A tyrosine projects from a helix at the heart of this site on a Streptococcus uberis sensor histidine kinase, with acidic residues along the helix and a strand nearby. The binder was a nanobody, numbered sequentially along its chain. All structures were predicted, and each effect came from comparing modelled interfaces, with nothing measured.

Target: MLYTKLENNFQETPFVALDLNQVTKQVIGDTYEVIEDHAIDLEIVLADKALVMQGNKEQIYRLLENLLLNACYHNEKGSKVSISSKEDKKTIYLWVSGNGKKIRSFKLR

Starting nanobody, the first running best: EVQLVESGGGLVQPGRSLTLSCAASGFTVSSSIMTWYRQAPGKQRELVAFIFQERIYYADSVKGRFTISRDNAKNSIYLQMNSLRPEDTALYYCAALTLDLVTVGSSDRYWGQGTQVTVSS

Modelled complex:
């Protein structure tokens, strides 16, 4: 399903201004049923201001969705998972940590 | 200050209905994940239902009998419980994951005090 949706979305390239924090919040809301089903103790530590970047919103959404779902599926039930973002020297970072260990991170500019 | 205040619990006979209310302050329910949990004596707390924007989820044990709803004007959520059974007896909690506060710091999960529902003859 997810892979097929990404491949079938080959119309124009929609590079737009987006707020990474808002996309992240939407992904959390859209996946909350899985988070609760795996009894994940979710901690959210996002930058204290909007992280505006240019990008393909659907691609960023799918990246974040995969990151969060993978953290849910590949950790023990009841694990603490945190999702974090920050900006450092014009680079936006997003990463997921499980039980205090970084699982995966991205440079997004 | 964030607060969640549940009400509407009580003692009812099997097959009857109750509506639980949860009034929120200090944040906006429309931009938060709002959840009903319940906990029976000696058991772990279990998820009953949640609502976020247009998404609604129900646990299998209550699907078809319970309905969660949100009133943005009253900053409140509700749980309509129909066809109540003795196994629905529990302390019911309203909880929030406040996504509207995240950009000023880490989000937090807030809990109400709970309202007791007892289903017995």
């Amino acid at each position: 399903m997810l892979y097929t949706k990404l491949e079938n979305n080959f119309q124009e390239t929609p590079f737009v201004a987006l707020d990474l924090n808002q996309v992240t919040k939407q992904v959390i809301g859209d996946t909350y049923e899985v988070i609760e089903d795996h009894a994940i103790d979710l901690e959210i530590v996002l930058a204290d201001k909007a992280l505006v970047m240019q990008g393909n919103k659907e691609q960023i959404y799918r990246l974040l969705e995969n990151l969060l779902l993978n953290a849910c599926y590949h950790n023990e039930k009841g694990s603490k998972v945190s999702i974090s973002s920050k900006e450092d020297k014009k680079t936006i970072y997003l990463w997921v940590s499980g039980n205090g260990k970084k699982i995966r991170s991205f440079k997004l500019r | 200050e964030v607060q969640l205040v549940e009400s509407g619990g009580g003692l009812v006979q099997p097959g009857r209905s109750l509506t639980l209310s949860c009034a929120a302050s200090g944040f906006t329910v429309s931009s938060s994940i709002m959840t009903w949990y319940r906990q029976a004596p000696g058991k772990q707390r279990e998820l009953v239902a949640f609502i976020f924007q247009e998404r609604i989820y129900y646990a299998d044990s209550v699907k078809g009998r319970f309905t969660i709803s949100r009133d943005n004007a009253k900053n409140s959520i509700y749980l309509q419980m129909n066809s109540l059974r003795p196994e629905d007896t529990a302390l019911y909690y309203c909880a929030a994951l406040t996504l509207d506060l995240v950009t000023v710091g880490s989000s937090d999960r807030y809990w109400g005090q709970g309202t007791q529902v007892t289903v017995s003859s």

## Variant 1: positions 99 and 106

The swaps p.Leu99Arg + p.Ser106Val changed CDR3, where the Leu99 backbone hydrogen-bonded to target Lys25 and Ser106 grazed target Ile44 and Val45. The pair was predicted to be deleterious. No reliable pose emerged. Repulsion between arginine and Lys25 was plausible, but neither swap was isolated.

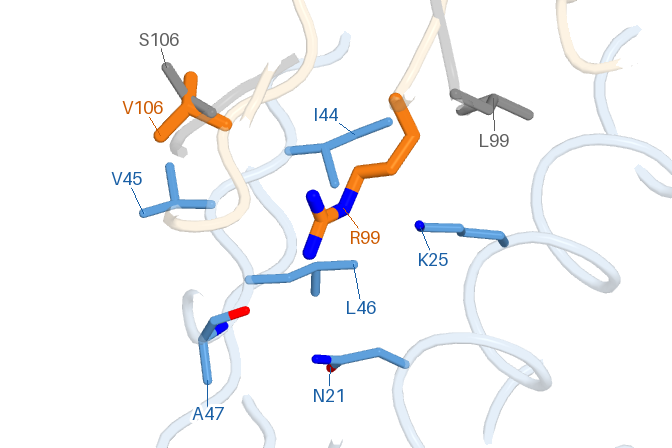
p.Leu99Arg + p.Ser106Val laid onto the earlier pose, with old side chains gray, new ones orange and target residues, including Lys25, Ile44 and Val45, blue. Throughout, dashed lines are the polar contacts of just the one model drawn; the text counts only contacts that most of the models share.

## Variant 2: positions 97 and 99

In p.Leu97Ile + p.Leu99Gln, the first CDR3 leucine had brushed target Tyr32 and Ile44, and the second had bonded to target Lys25. The modelled interaction became far weaker. The binder could not be placed confidently, leaving no contacts to explain why.

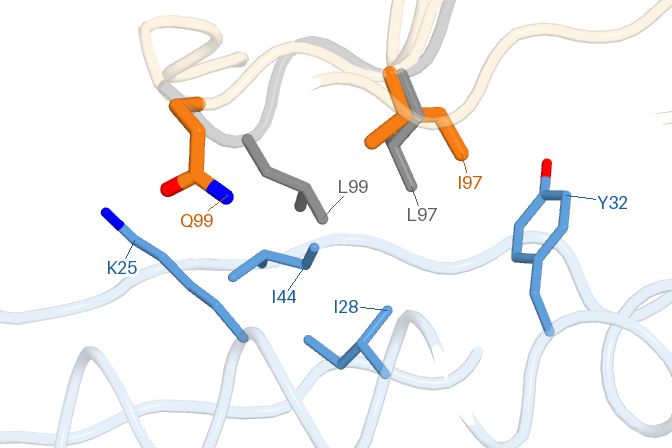
p.Leu97Ile + p.Leu99Gln laid onto the earlier pose, near target Lys25, Tyr32 and Ile44.

## Variant 3: positions 53 and 99

The pair p.Gln53Tyr + p.Leu99Tyr replaced a CDR2 glutamine without steady contacts and the leucine bonded to target Lys25. It was predicted to be neutral. Both tyrosines packed against and hydrogen-bonded to Lys25, and Tyr99 reached target Ile44. However, the pose shifted and binder Ser107 lost its backbone pairing with Ile44, perhaps cancelling the gains.

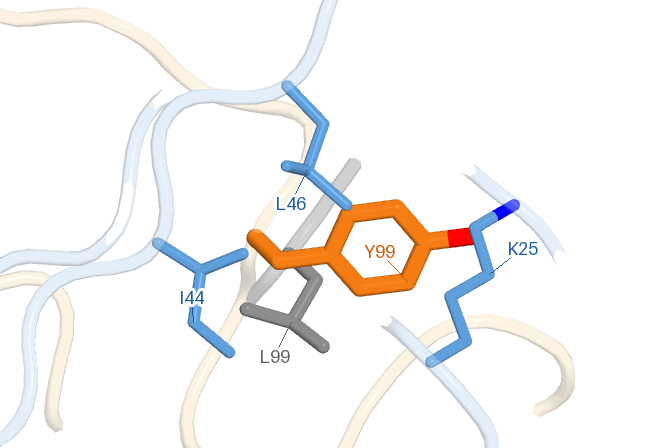
p.Leu99Tyr near target Lys25 and Ile44, with the old binder laid onto the new pose.

## Variant 4: position 53

With p.Gln53Gly, the same unengaged CDR2 side chain was removed. This was predicted to be harmless. Glycine made no lasting contact either, suggesting that the glutamine contributed little. The start remained the running best.

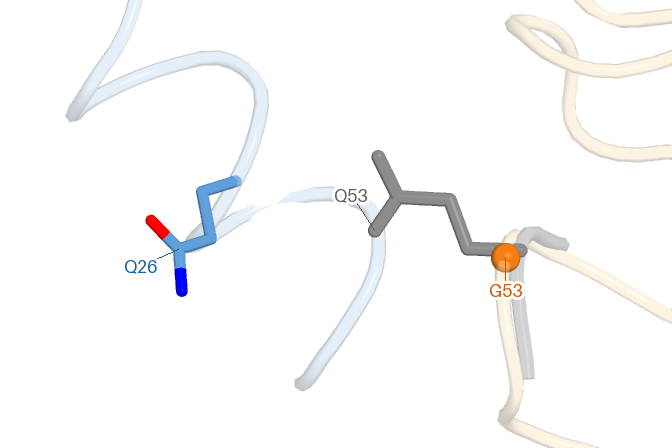
p.Gln53Gly near target Gln26.

## Variant 5: positions 105 and 106

Before p.Gly105Ser + p.Ser106Thr in CDR3, Gly105 had no steady partner and Ser106 only skimmed target Ile44 and Val45. The swaps were predicted to improve binding greatly, and the variant became the running best.

In a shifted pose, Ser105 lay lightly against target Asp41 to Glu43. Thr106 paired backbone to backbone with target Leu42, as did binder Val102 with target Leu46, while binder Ser107 left Ile44. Binder Arg55 also gained hydrogen bonds to the backbone of target Gly29 and Asp30. CDR3 probably found a better sheet-like alignment along the strand. Threonine favors extended backbones and replacing glycine limits flexibility, so either swap could have contributed.

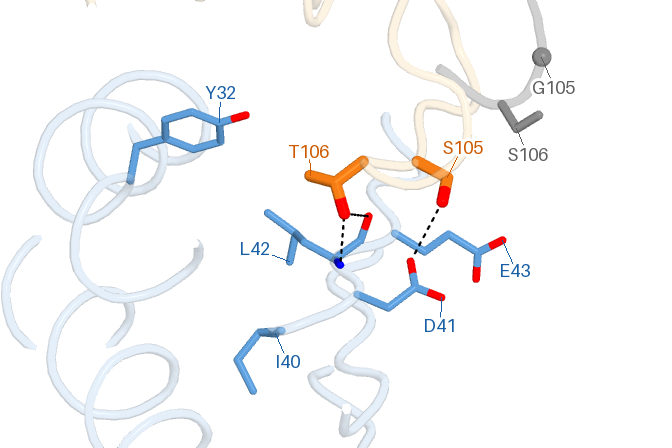
p.Gly105Ser + p.Ser106Thr beside target Ile40 to Glu43, with the old binder laid onto the new pose.

## Variant 6: position 52

The swap p.Phe52Asp replaced a CDR2 ring resting on target Lys25 and Gly29. It was predicted to be very damaging. Aspartate scarcely reached Gly29, and binder Arg55 lost its bond there. Glycine leaves a flat patch on a helix, which a ring probably covered better than a small charged group.

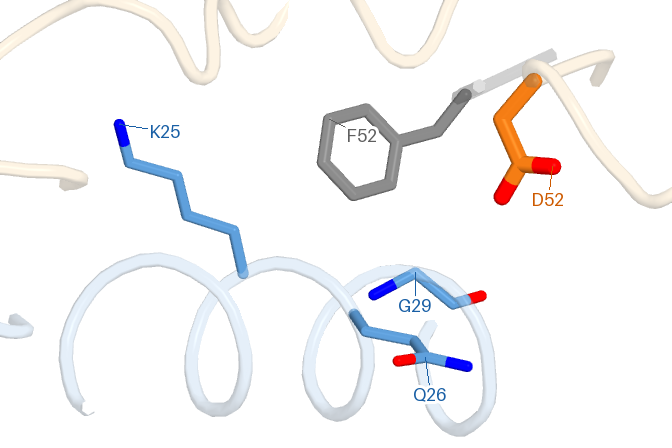
p.Phe52Asp near target Lys25, Gln26 and Gly29.

## Variant 7: positions 107 and 109

Next came p.Ser107Asp + p.Arg109Tyr in CDR3. Ser107 had grazed target Asp41, while Arg109 had hydrogen-bonded to target Tyr32 and formed a salt bridge with target Glu36. Binding was predicted to be severely impaired, and no dependable pose remained. Losing the bridge or placing an acid near Asp41 could have been responsible.

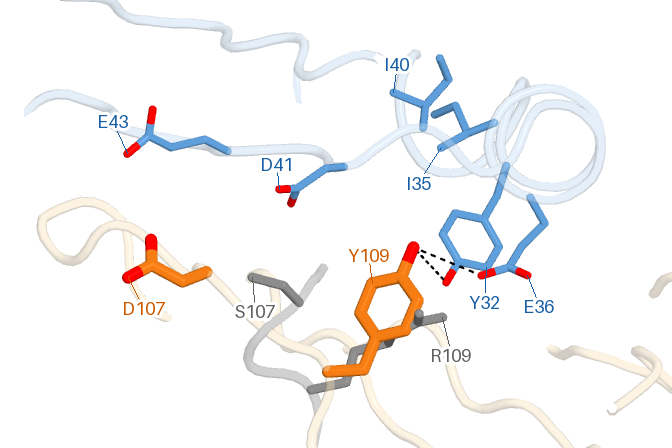
p.Ser107Asp + p.Arg109Tyr with target Tyr32, Glu36 and Asp41.

## Variant 8: positions 55 and 97

The pair p.Arg55Tyr + p.Leu97Phe spanned CDR2 and CDR3. Arg55 had bonded to the backbone of target Gly29 and Asp30 and bridged to target Glu33, while Leu97 leaned on target Tyr32. The combination was predicted to be strongly deleterious. Tyr55 lay against target Gln26, Gly29 and Asp30 and hydrogen-bonded to target Tyr61, and Phe97 touched target Tyr32 and Ile44. The added packing may not have repaid the lost salt bridge, though the bulkier Phe97 could also have mattered.

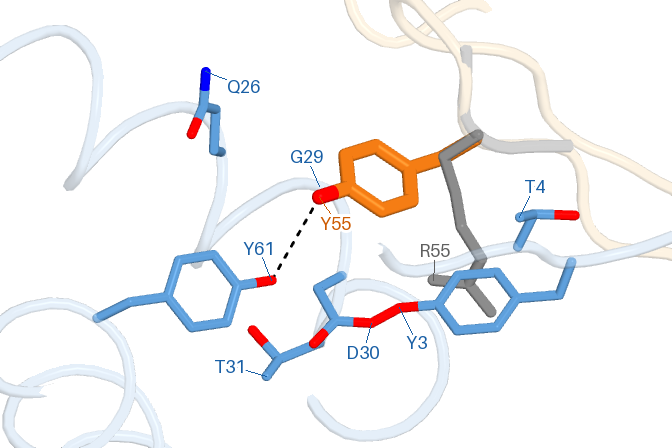
p.Arg55Tyr near target Gln26, Gly29, Asp30 and Tyr61.

## Variant 9: position 102

In CDR3, p.Val102Leu lengthened a residue that paired with the backbone of target Leu46 and touched target Asp48. The swap was predicted to be tolerated. Both contacts persisted, as might be expected where the main chain does the bonding.

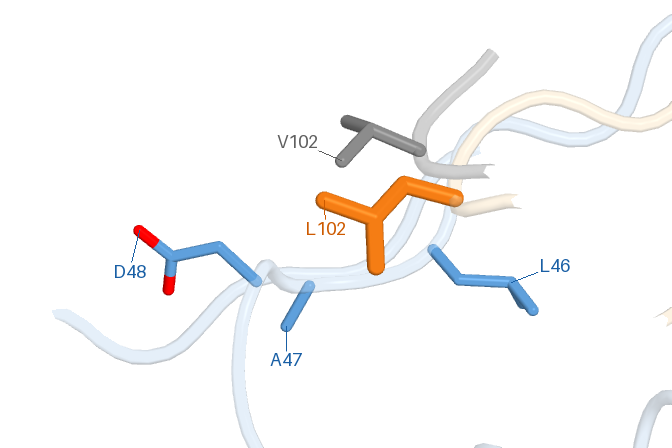
p.Val102Leu beside target Leu46 to Asp48.

## Variant 10: position 103

The swap p.Thr103Asp altered a CDR3 threonine lying against target Glu43. The modelled interaction weakened sharply. The pose moved, leaving aspartate brushing target Ala47 and Asp48, and the backbone bonds from binder Leu99 to target Lys25 and binder Val102 to target Leu46 disappeared. Repulsion from Glu43 probably displaced the loop.

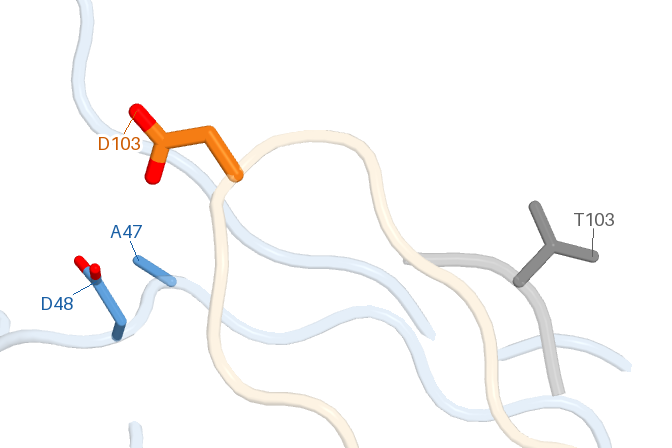
p.Thr103Asp near target Ala47 and Asp48, with the old binder laid onto the new pose.

## Variant 11: position 50

With p.Phe50Trp, a larger ring replaced the CDR2 phenylalanine seated on target Tyr32 and Glu33. It was predicted to be very harmful. Tryptophan contacted target Gly29 and Tyr32, while binder Arg55 traded its bonds to the helix backbone and its Glu33 bridge for a bridge to target Asp30. The extra bulk seemingly pushed the arginine aside.

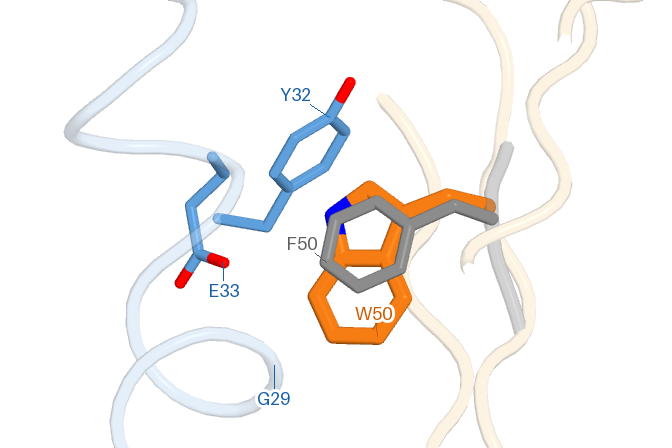
p.Phe50Trp with target Gly29, Tyr32 and Glu33.

## Variant 12: positions 55 and 102

The swaps p.Arg55Glu + p.Val102Ser changed the arginine engaging target Gly29, Asp30 and Glu33, and the valine beside target Leu46 and Asp48. Together they were predicted to be highly damaging. Ser102 kept the backbone pairing and added a hydrogen bond to Asp48, whereas Glu55 sat close to the like-charged Asp30. Charge reversal was the likelier cause, although it was not tested alone.

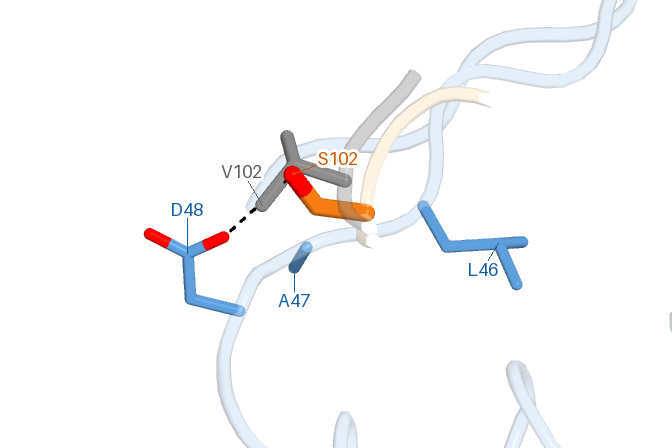
p.Val102Ser beside target Leu46 to Asp48.

## Variant 13: position 97

In p.Leu97Asp, an acid replaced the leucine resting on target Tyr32. This was predicted to impair binding greatly. Aspartate hydrogen-bonded to the tyrosine, but binder Arg55 lost its bonds to the helix backbone. The new bond probably could not offset the loss of nonpolar packing and the cost of partly burying a charge.

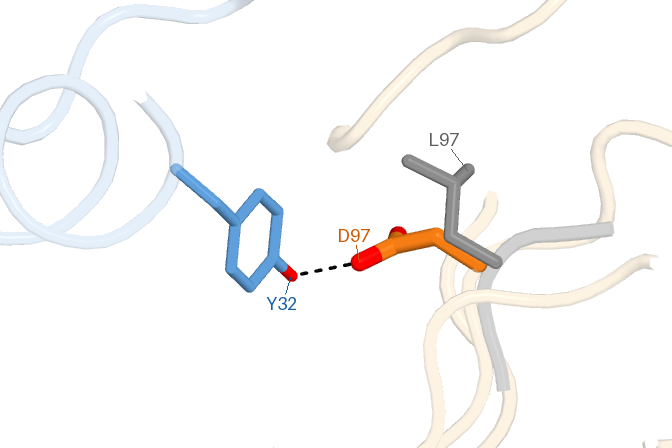
p.Leu97Asp beside target Tyr32.

## Variant 14: position 103

The swap p.Thr103Leu put a nonpolar side chain where threonine had touched target Glu43. It was predicted to be neutral. Leucine kept that contact, suggesting that the hydroxyl was dispensable.

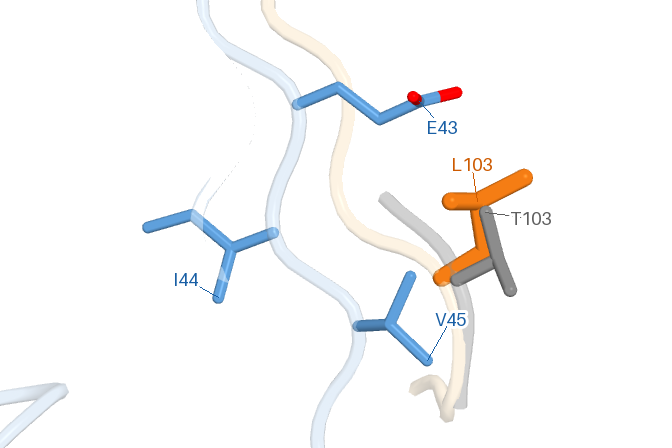
p.Thr103Leu beside target Glu43 to Val45.

## Variant 15: position 103

With p.Thr103Tyr, an aromatic ring replaced the threonine against target Glu43. The modelled interaction stayed about as strong. Tyrosine hydrogen-bonded to Glu43 and extended its packing to target Val45, but these additions apparently counted for little.

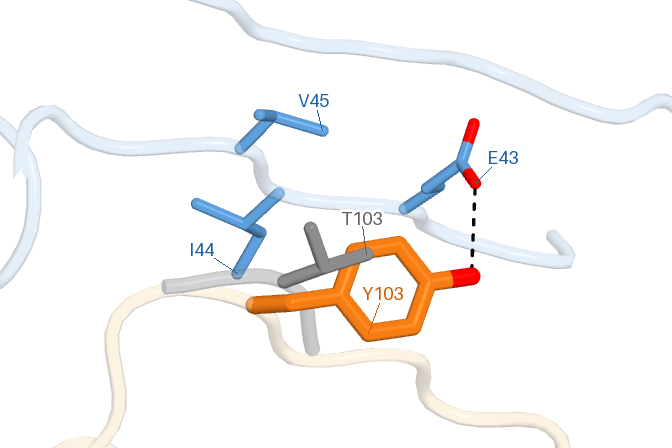
p.Thr103Tyr beside target Glu43 to Val45.

## Variant 16: position 103

In p.Thr103Arg, a basic residue replaced the threonine contacting target Glu43. The swap was predicted to be beneficial and joined the running best. Arginine formed a salt bridge with Glu43 and lay across target Val45. Binder Val104 gained packing with target Ile44, although binder Arg55 lost its bond to target Gly29. Charge complementarity best explained this position, where the predictions penalized an acid and were indifferent to uncharged replacements.

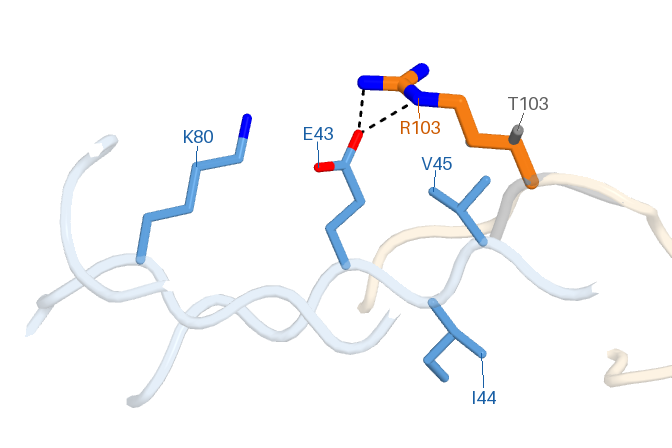
p.Thr103Arg with target Glu43, Val45 and Lys80.

## Variant 17: position 33

The CDR1 swap p.Ile33Val shortened a side chain packed against target Tyr32. It was predicted to be harmful. Valine still touched the ring, but despite some gains along the helix, binder Arg103, Val104 and Ser105 lost contacts with target Val45, Ile44 and Asp41, respectively. The longer isoleucine may have helped seat the binder against helix and strand together.

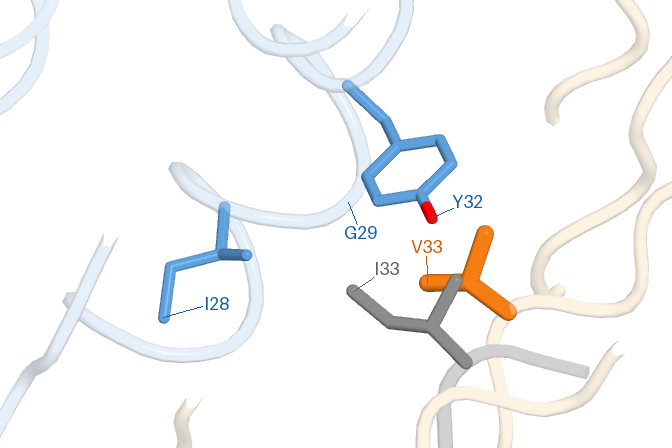
p.Ile33Val near target Ile28, Gly29 and Tyr32.

## Variant 18: position 98

The swap p.Thr98Pro changed a CDR3 residue with no persistent target contact. It was predicted to be advantageous and was carried forward. Proline made no steady contact either. Binder Ser105 exchanged its bond to target Asp41 for packing against target Glu43, and binder Thr106 lost packing with target Leu42. These changes did not explain the gain, though proline may have stiffened the loop in a suitable shape.

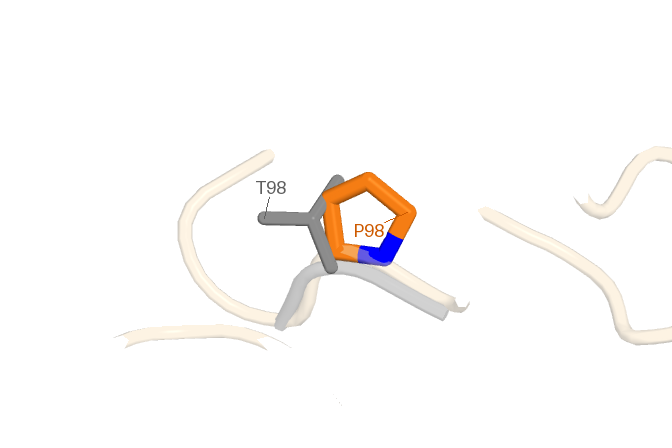
p.Thr98Pro, with no target residue near enough to draw.

## The design and its site

The overall best was variant 18, carrying p.Thr98Pro + p.Thr103Arg + p.Gly105Ser + p.Ser106Thr. Its interface was confidently predicted, and its modelled interaction was far stronger than that of the start.

Final nanobody: EVQLVESGGGLVQPGRSLTLSCAASGFTVSSSIMTWYRQAPGKQRELVAFIFQERIYYADSVKGRFTISRDNAKNSIYLQMNSLRPEDTALYYCAALPLDLVRVSTSDRYWGQGTQVTVSS

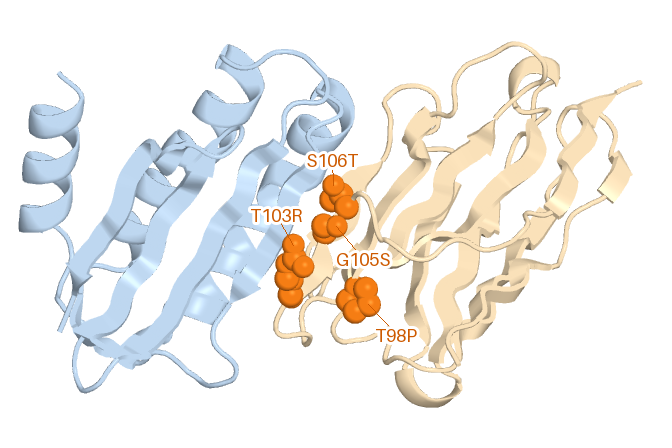
The whole final complex, with the target pale blue, the binder pale orange and side chains differing from the start as orange spheres.

On the helix, the predictions favored closely fitted nonpolar side chains: binder Ile33, Phe50 and Leu97 around target Tyr32, and binder Phe52 and Leu99 against target Lys25. Arginines met the acids, with binder Arg55 bridging to target Glu33 and binder Arg109 to target Glu36, though both were varied only in paired swaps. Binder Tyr37, Leu47 and Tyr57 also contacted these glutamates but went untested.

Along the strand, the predictions favored an extended CDR3, with binder Val102, Val104 and Thr106 pairing with the backbone of target Leu46, Ile44 and Leu42. They preferred Ser105 and Thr106 as a pair, proline at binder position 98, and a positive side chain at 103 facing target Glu43. Binder positions 53 and 102 allowed some variation.

The predictions argued against acids at binder positions 52, 97 and 103, and probably 55, and against enlarging Phe50 or shortening Ile33. Overall, they favored a snug fit around the tyrosine, backbone pairing along the strand and positive charge opposite the target's glutamates.